Target, a DUF1801 domain-containing protein from Flavobacteriales: MHILHELILKIMPDAQLWFLDGKNNEGKIISNPNIGYGLLNLHYTGGKTKAFYQIGMSANTGGISLYIMGIKDKAYLAQTFARQLGKANVSGYCIHFKSLKDLNMTVLEEIIRFGSGPK

Starting nanobody (VHH): QVQLVESGGGLVQAGGSLRLSCAASGRIPSNYAYGWFRQAQGKEREFVATIRGPGGRTYYTNSVKGRFTISRDDATNTVYLQMNSLKPEDTAIYYCAALSPYSGPFRYFEIFYLYWGQGTQVTVSS

Here is the predicted structure of the unmutated complex.
């Protein structure tokens, strides 16, 4: 988490930070906390938009999830990066891995740079 | 090819019950979460309920708590939504969807669900 956080900030030094505690409207914990970086508008079915982060991450006992938001094609991350990335599960907007040691760090940097820009 | 097919929709009087089924085919891993969303005429699609993988915890939007129950049968790859005490405002097309276990923070967000069914109509008359 710490090393990944610093890498993201190196790539996105002026990014808006998000701190989501994982609670629903009733204060019930429904997910792990997550940290977000940057700002974009998500486009939902029916034309609704919502401000959200460009890149997010969370940790649990199973590892670290990295979220790359704003991608039009849900297959894009897997098709473009998964073979080169190393030991990770890539599906939709999510990259899940147990340790940074399992990853090709050059490819991970490429993913973060991709996530930080227009998509 | 992964497919989700909903069934069990129909017309029911207020106060009645329906049970929706969602048959999952193809290669959806058993640790995926499943959710139900609904879309009423002229409104945005909204989250209804989700169930995590095996032994799975359930979550509901407030308007259906105590009336709707989501469940899953992993032996048959089928997800259910038991809808009791139905109200006219429950009238909608109901969609089944599947979510990666690694997208847990986003179980309420339709855009994170990878696979979707075509929907089944539920109509509740007074």
């Amino acid at each position: 988490m710490h090393i990944l956080h610093e890498l993201i900030l190196k790539i996105m030094p002026d990014a808006q930070l998000w701190f989501l505690d994982g609670k629903n409207n009733e204060g019930k914990i429904i997910s792990n906390p997550n940290i977000g970086y940057g700002l974009l508008n998500l486009h939902y079915t029916g034309g609704k938009t919502k401000a959200f982060y460009q890149i997010g991450m969370s940790a649990n006992t199973g590892g670290i999830s990295l979220y790359i938001m704003g991608i039009k094609d849900k297959a894009y991350l897997a098709q473009t990066f998964a073979r080169q990335l190393g030991k990770a599960n890539v599906s939709g907007y999510c990259i899940h891995f147990k340790s940074l040691k399992d990853l090709n760090m050059t490819v991970l940097e490429e993913i973060i740079r991709f996530g930080s820009g227009p998509k | 090819q992964v497919q989700l097919v909903e069934s069990g929709g129909g017309l029911v009087q207020a106060g009645g019950s329906l049970r929706l089924s969602c048959a999952a085919s193809g290669r959806i891993p058993s640790n995926y979460a499943y959710g139900w969303f609904r879309q009423a005429q002229g409104k945005e699609r909204e989250f209804v309920a989700t169930i995590r993988g095996p032994g799975g915890r359930t979550y509901y939007t407030n308007s259906v708590k105590g009336r709707f129950t989501i469940s899953r049968d992993d032996a048959t790859n089928t997800v259910y939504l038991q809808m009791n005490s139905l109200k006219p405002e429950d009238t909608a097309i109901y969609y089944c969807a599947a979510l990666s276990p690694y997208s847990g923070p986003f179980r309420y967000f339709e855009i994170f669900y990878l696979y979707w069914g075509q929907g089944t109509q539920v109509t509740v008359s007074s």

The site spans several target strands and neighboring loops. The binder's CDR3 covers the hydrophobic side chains of target Y44, F52, Y67, M69 and Y93, and hydrogen-bonds to target residues including T45, K74 and S91. Numbering is sequential along each chain, with no antibody scheme.

All structures and effects on binding here are computed, and none has been measured. Each candidate mutates the parent, meaning the best nanobody so far.

The first candidate is Y102R+Y113H+L114S. Binder Y102 lies against target N89 and H96, the Y113 backbone bonds to target K74, and L114 touches target S91. Computed binding goes down sharply. No reliable complex emerges, so the loss cannot be traced to any one mutation.

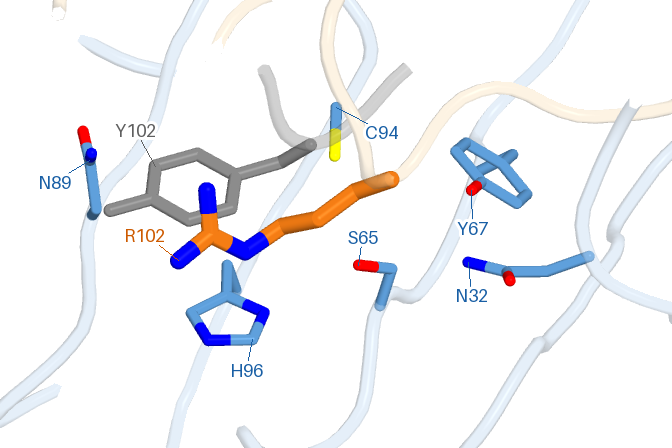
Y102R, with the old side chain gray and the new one orange, near target Y67, N89 and H96 in blue. Throughout, dashed lines are the polar contacts of just the one model drawn; only those that persist from model to model count as bonds in the text.

Y108F+F112V alters two rings, Y108 resting on target I30 and F112 on target M69 and Y93. This candidate is expected to be a weaker binder. Its placement is uncertain, though losing a whole ring at 112 seems a likelier cause than losing a hydroxyl at 108.

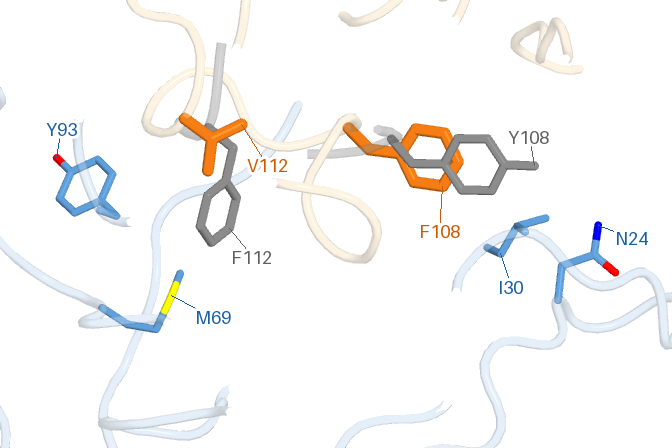
F112V and Y108F with target I30, M69 and Y93.

P54I replaces a CDR2 proline that has no lasting contact with the target. Computed binding is essentially unchanged, and the parent stays. Isoleucine finds no partner either.

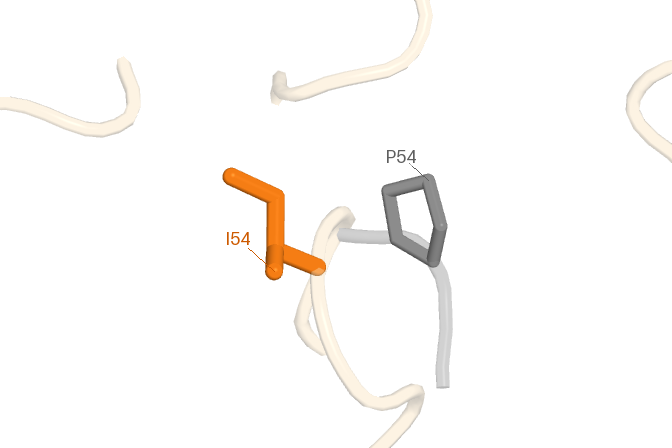
P54I, with no target residue near enough to draw.

P54I+P105Q+I111V combines that mutation with two in CDR3, where P105 touches target S31 and Y67, and I111 touches target L42, Y44 and Y93. Computed binding goes up, and this becomes the parent. Q105 keeps the packing and adds hydrogen bonds to target S58, Y67 and the N32 backbone, while V111 retains only target L42 and Y44. An amide reaching polar partners that proline cannot is a plausible explanation, although glutamine is not introduced alone.

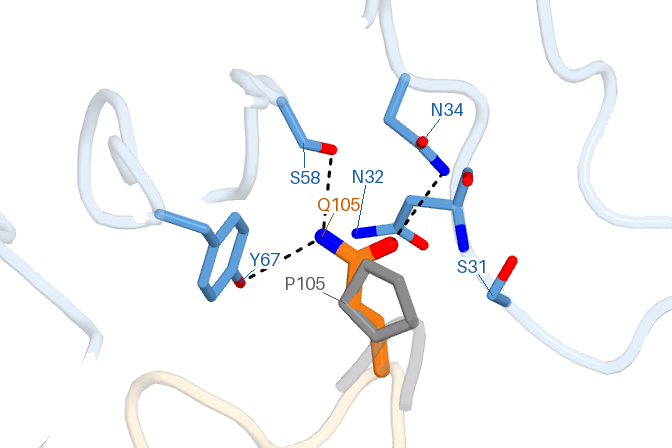
P105Q among target S31, N32, S58 and Y67.

In S103D+F106L, the original serine grazes target Y67 and C94, and the phenylalanine leans on target Y67. The pair is inferior by the score. Both new residues touch that tyrosine, but binder Y102 loses its backbone bond to it. Crowding a charge into the interface or removing the ring could each be responsible.

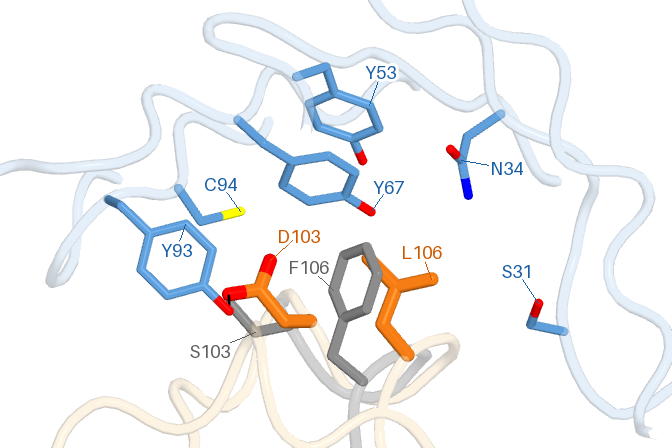
S103D and F106L near target Y53, Y67 and C94.

Q105Y exchanges the glutamine bonded to target N32, S58 and Y67 for an aromatic residue. Computed binding goes down. Tyrosine contacts target S31, N32 and N60 but makes none of those hydrogen bonds, and binder Y102 loses its backbone bond to target Y67. This spot appears to value well-placed polar groups over bulk.

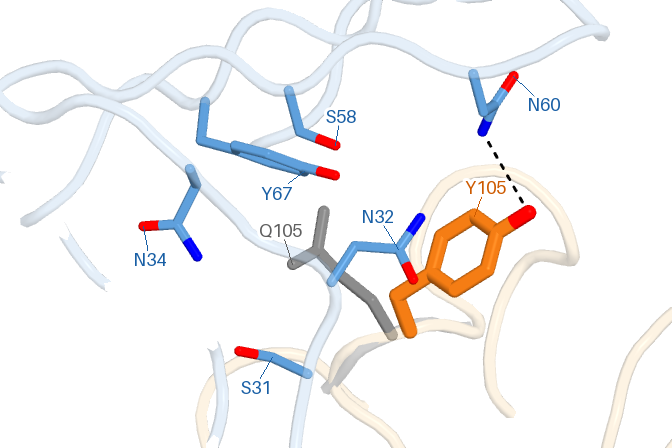
Q105Y beside target N32, S58, N60 and Y67.

F112Y adds a hydroxyl to the ring that now sits against target F52 and M69. By the score it is about level with the parent, which is kept. Y112 packs against target F52 and Y53, hydrogen-bonds to the latter, and bonds through its backbone to target Y93. The nanobody also shifts and loses framework contacts with target T45 and K48, perhaps cancelling the gains.

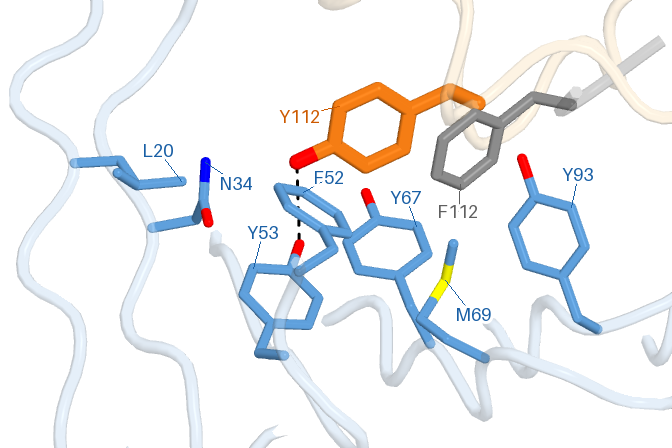
F112Y with target F52, Y53, M69 and Y93.

Y32L+Y102L+F112L turns three aromatics into leucines. Y32, in CDR1, brushes target S91, Y102 engages target Y67, N89 and H96, and F112 meets target F52 and M69. A much weaker binder is expected. With no dependable pose to inspect, one can only suspect that leucine substitutes poorly for at least one flat ring.

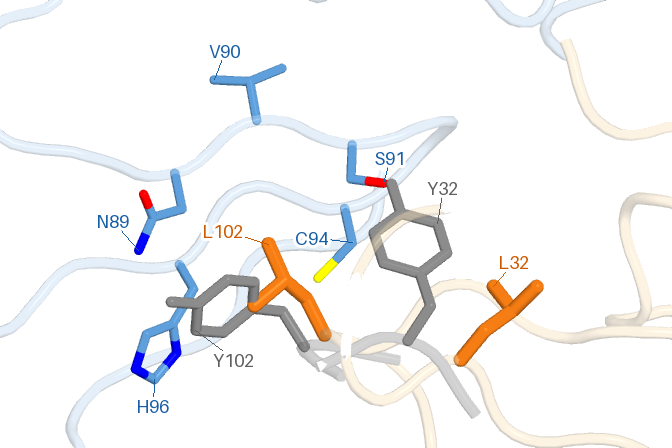
Y102L and Y32L near target N89, S91 and H96.

F109V+E110Q+L114H affects the contacts of F109 with target I30, E110 with target Y44 and T45, and L114 with target K74 and G92. The candidate is far inferior by the score. Its modelled position is too uncertain for contacts to explain why.

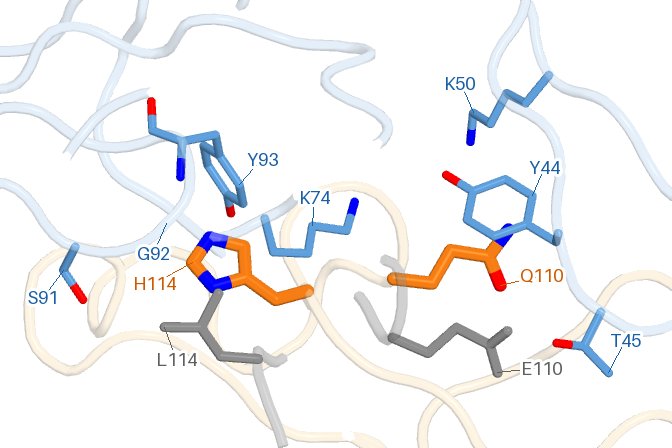
L114H and E110Q with target Y44, T45, K74 and G92.

Y102V changes only the tyrosine that bonds to target Y67 and N89 and rests on target H96. Computed binding goes down. Valine touches target N89, S91 and C94, but gives up both bonds and the histidine contact. A short, nonpolar branch probably cannot cover this stretch of strand as tyrosine does.

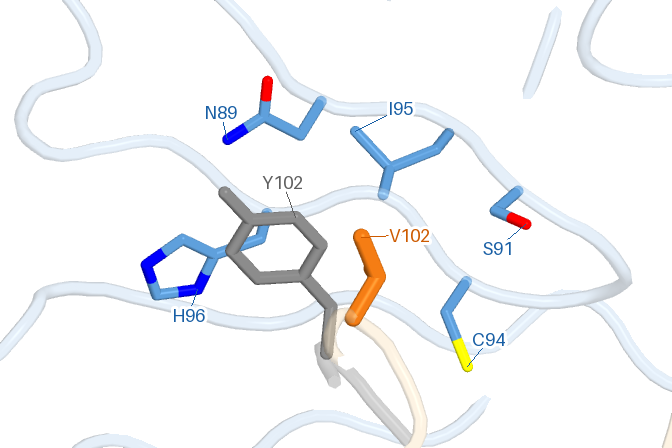
Y102V facing target N89, S91, C94 and H96.

F112W enlarges the ring lying on target F52 and M69. Computed binding holds about steady, so the mutation is not carried forward. Tryptophan also reaches target Y67, while binder Y102 loses its backbone bond there. Position 112 seems to accept different aromatics without rewarding extra size.

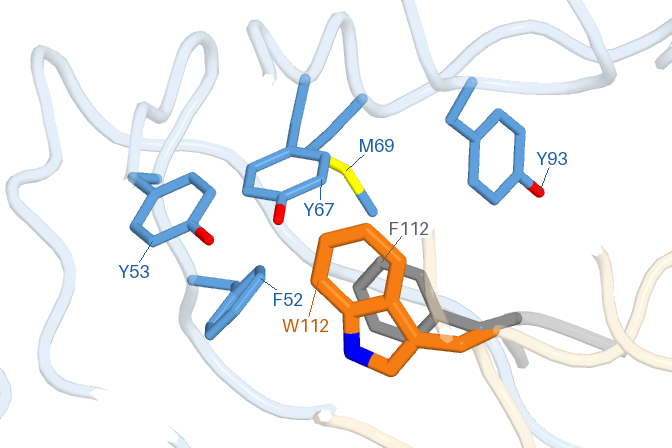
F112W against target F52, Y67 and M69.

Y108L+E110A+F112W repeats that swap while changing Y108, on target I30, and E110, which touches target Y44 and bonds to target T45. This is expected to be a weaker binder. L108 preserves its contact, but A110 has no stable partner. Since tryptophan alone is neutral, the missing glutamate is a reasonable suspect, though leucine may contribute.

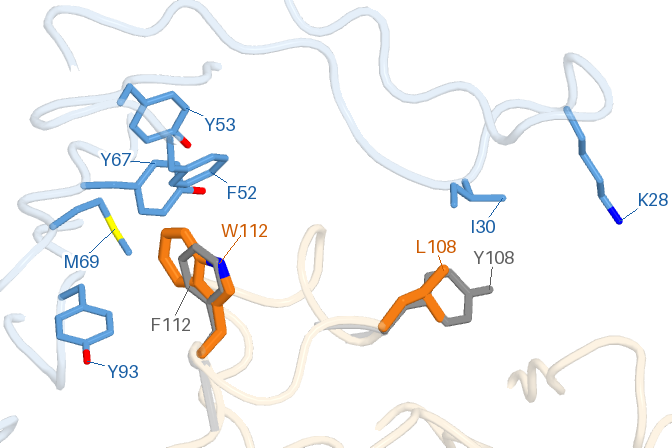
F112W and Y108L near target I30, Y67, M69 and Y93.

Y102H+Y108G replaces two tyrosines, the first on target N89 and H96, the second on target I30. It is inferior to the parent by the score. Histidine keeps the packing without the hydrogen bond to target N89, and glycine hardly reaches target I30. Either loss could matter, as could a more flexible loop.

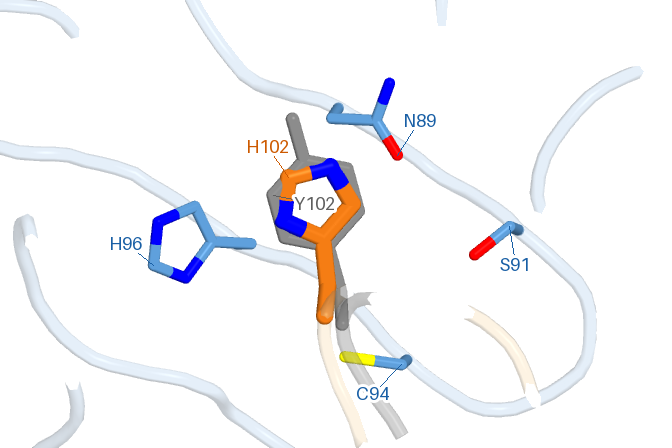
Y102H beside target N89 and H96.

Y34R+S100D changes a CDR1 tyrosine with no persistent target contact and a CDR3 serine bonded to target S91. The candidate is superior by the score and becomes the parent. D100 packs against target S91, R34 still has no steady partner, and binder Y115 gains contact with target K74 as some framework contacts disappear. These changes do not clearly explain the gain or show which mutation supplies it.

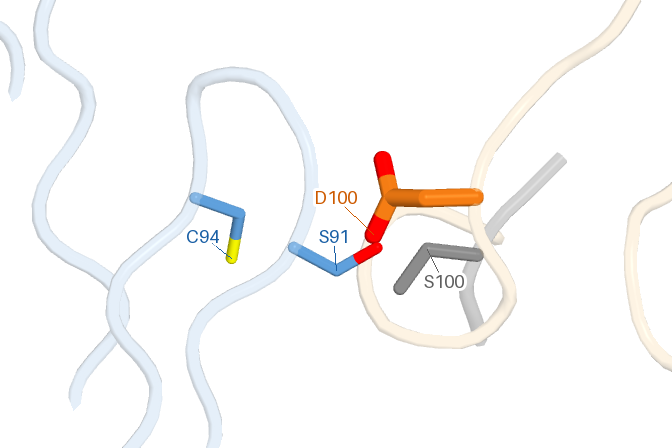
S100D next to target S91 and C94.

Y108P+F112N+Y115W acts on Y108, touching target I30, F112, touching target F52, Y67 and M69, and Y115, touching target K74. Computed binding goes down steeply. No trustworthy pose results. Proline may distort the loop, and asparagine is probably ill suited to a hydrophobic patch.

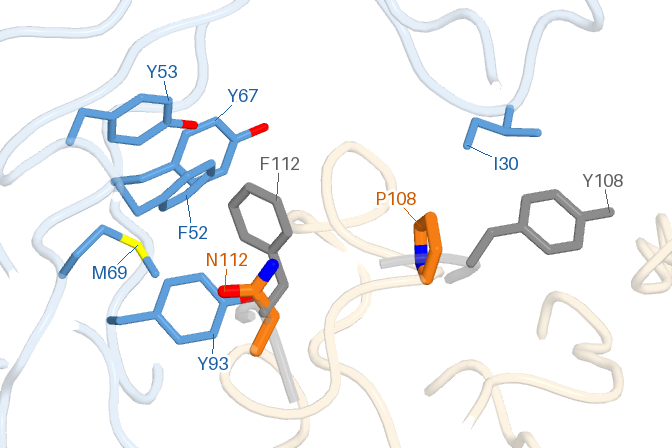
F112N and Y108P with target I30, F52, Y67 and M69.

For Y102E+E110Y+F112L, the parent has Y102 on target N89, S91 and H96, E110 salt-bridged to target K50, and F112 on target F52, Y67 and M69. The result is expected to be a far weaker binder. E102 touches target C94 and H96 but loses target N89, Y110 trades the salt bridge for bonds to target T45, and L112 moves to target L42. The new contacts apparently cannot replace two rings and a charge pair.

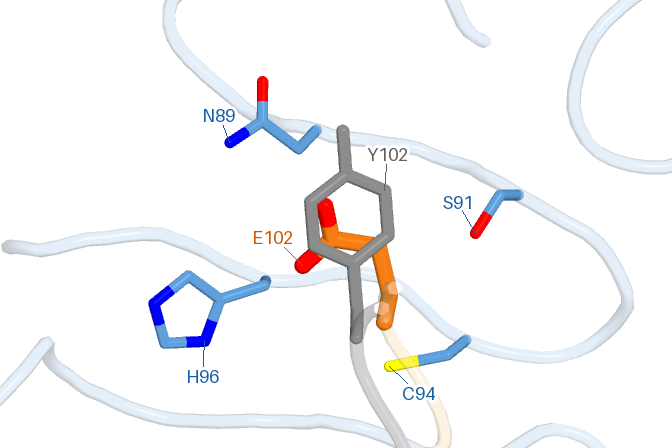
Y102E near target N89, C94 and H96.

F109M puts a flexible chain in place of a ring touching target I30 and S31. Computed binding goes up, and the mutation is kept. Methionine settles against target F52 instead, while binder V111 regains its backbone bond to target K74 and framework E44 again meets target K48. A pliable hydrophobic residue may let the loop seat more comfortably.

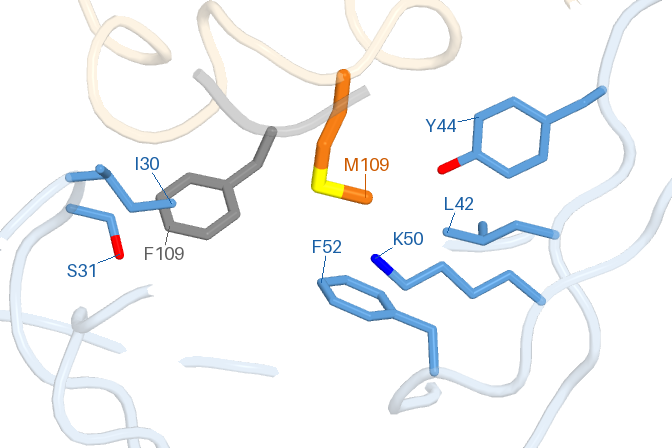
F109M among target I30, S31 and F52.

The best design overall is therefore Y34R+P54I+S100D+P105Q+F109M+I111V. It is far superior to the starting nanobody by the score, and its interface is predicted with confidence.

Final sequence: QVQLVESGGGLVQAGGSLRLSCAASGRIPSNYARGWFRQAQGKEREFVATIRGIGGRTYYTNSVKGRFTISRDDATNTVYLQMNSLKPEDTAIYYCAALDPYSGQFRYMEVFYLYWGQGTQVTVSS

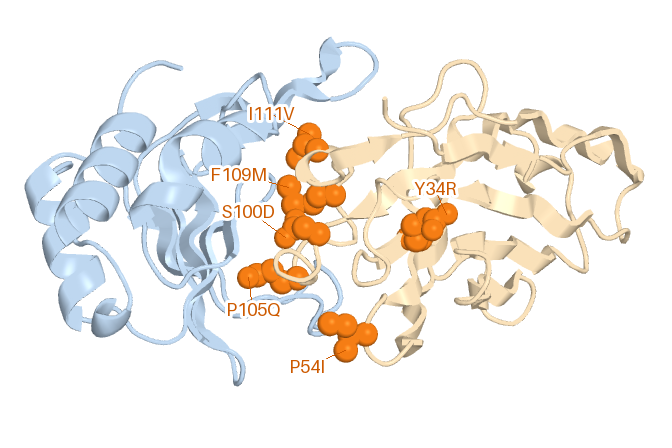
The final complex, with the target pale blue, the binder pale orange and side chains that differ from the start as orange spheres.

Against this target, the predictions favor a CDR3 that combines hydrophobic packing with well-placed hydrogen bonds. Binder position 112 suits an aromatic over target F52 and M69, with phenylalanine, tyrosine and tryptophan about equal. Methionine is preferred to phenylalanine at 109, while F106 and Y108 cover target Y67 and I30, respectively. For polar contacts, the favored residues are tyrosine at 102 toward target N89 and H96, glutamine at 105 toward target S58 and Y67, and probably glutamate at 110 toward target T45. Binder R34 and D100 are supported only as a pair, V111 only in combination, and I54 is neutral alone.

The predictions argue most directly against valine at 102 and tyrosine at 105. They also discourage combinations that strip the aromatic from 102, 106, 108 or 112 or remove the glutamate at 110, since every such candidate lowers computed binding.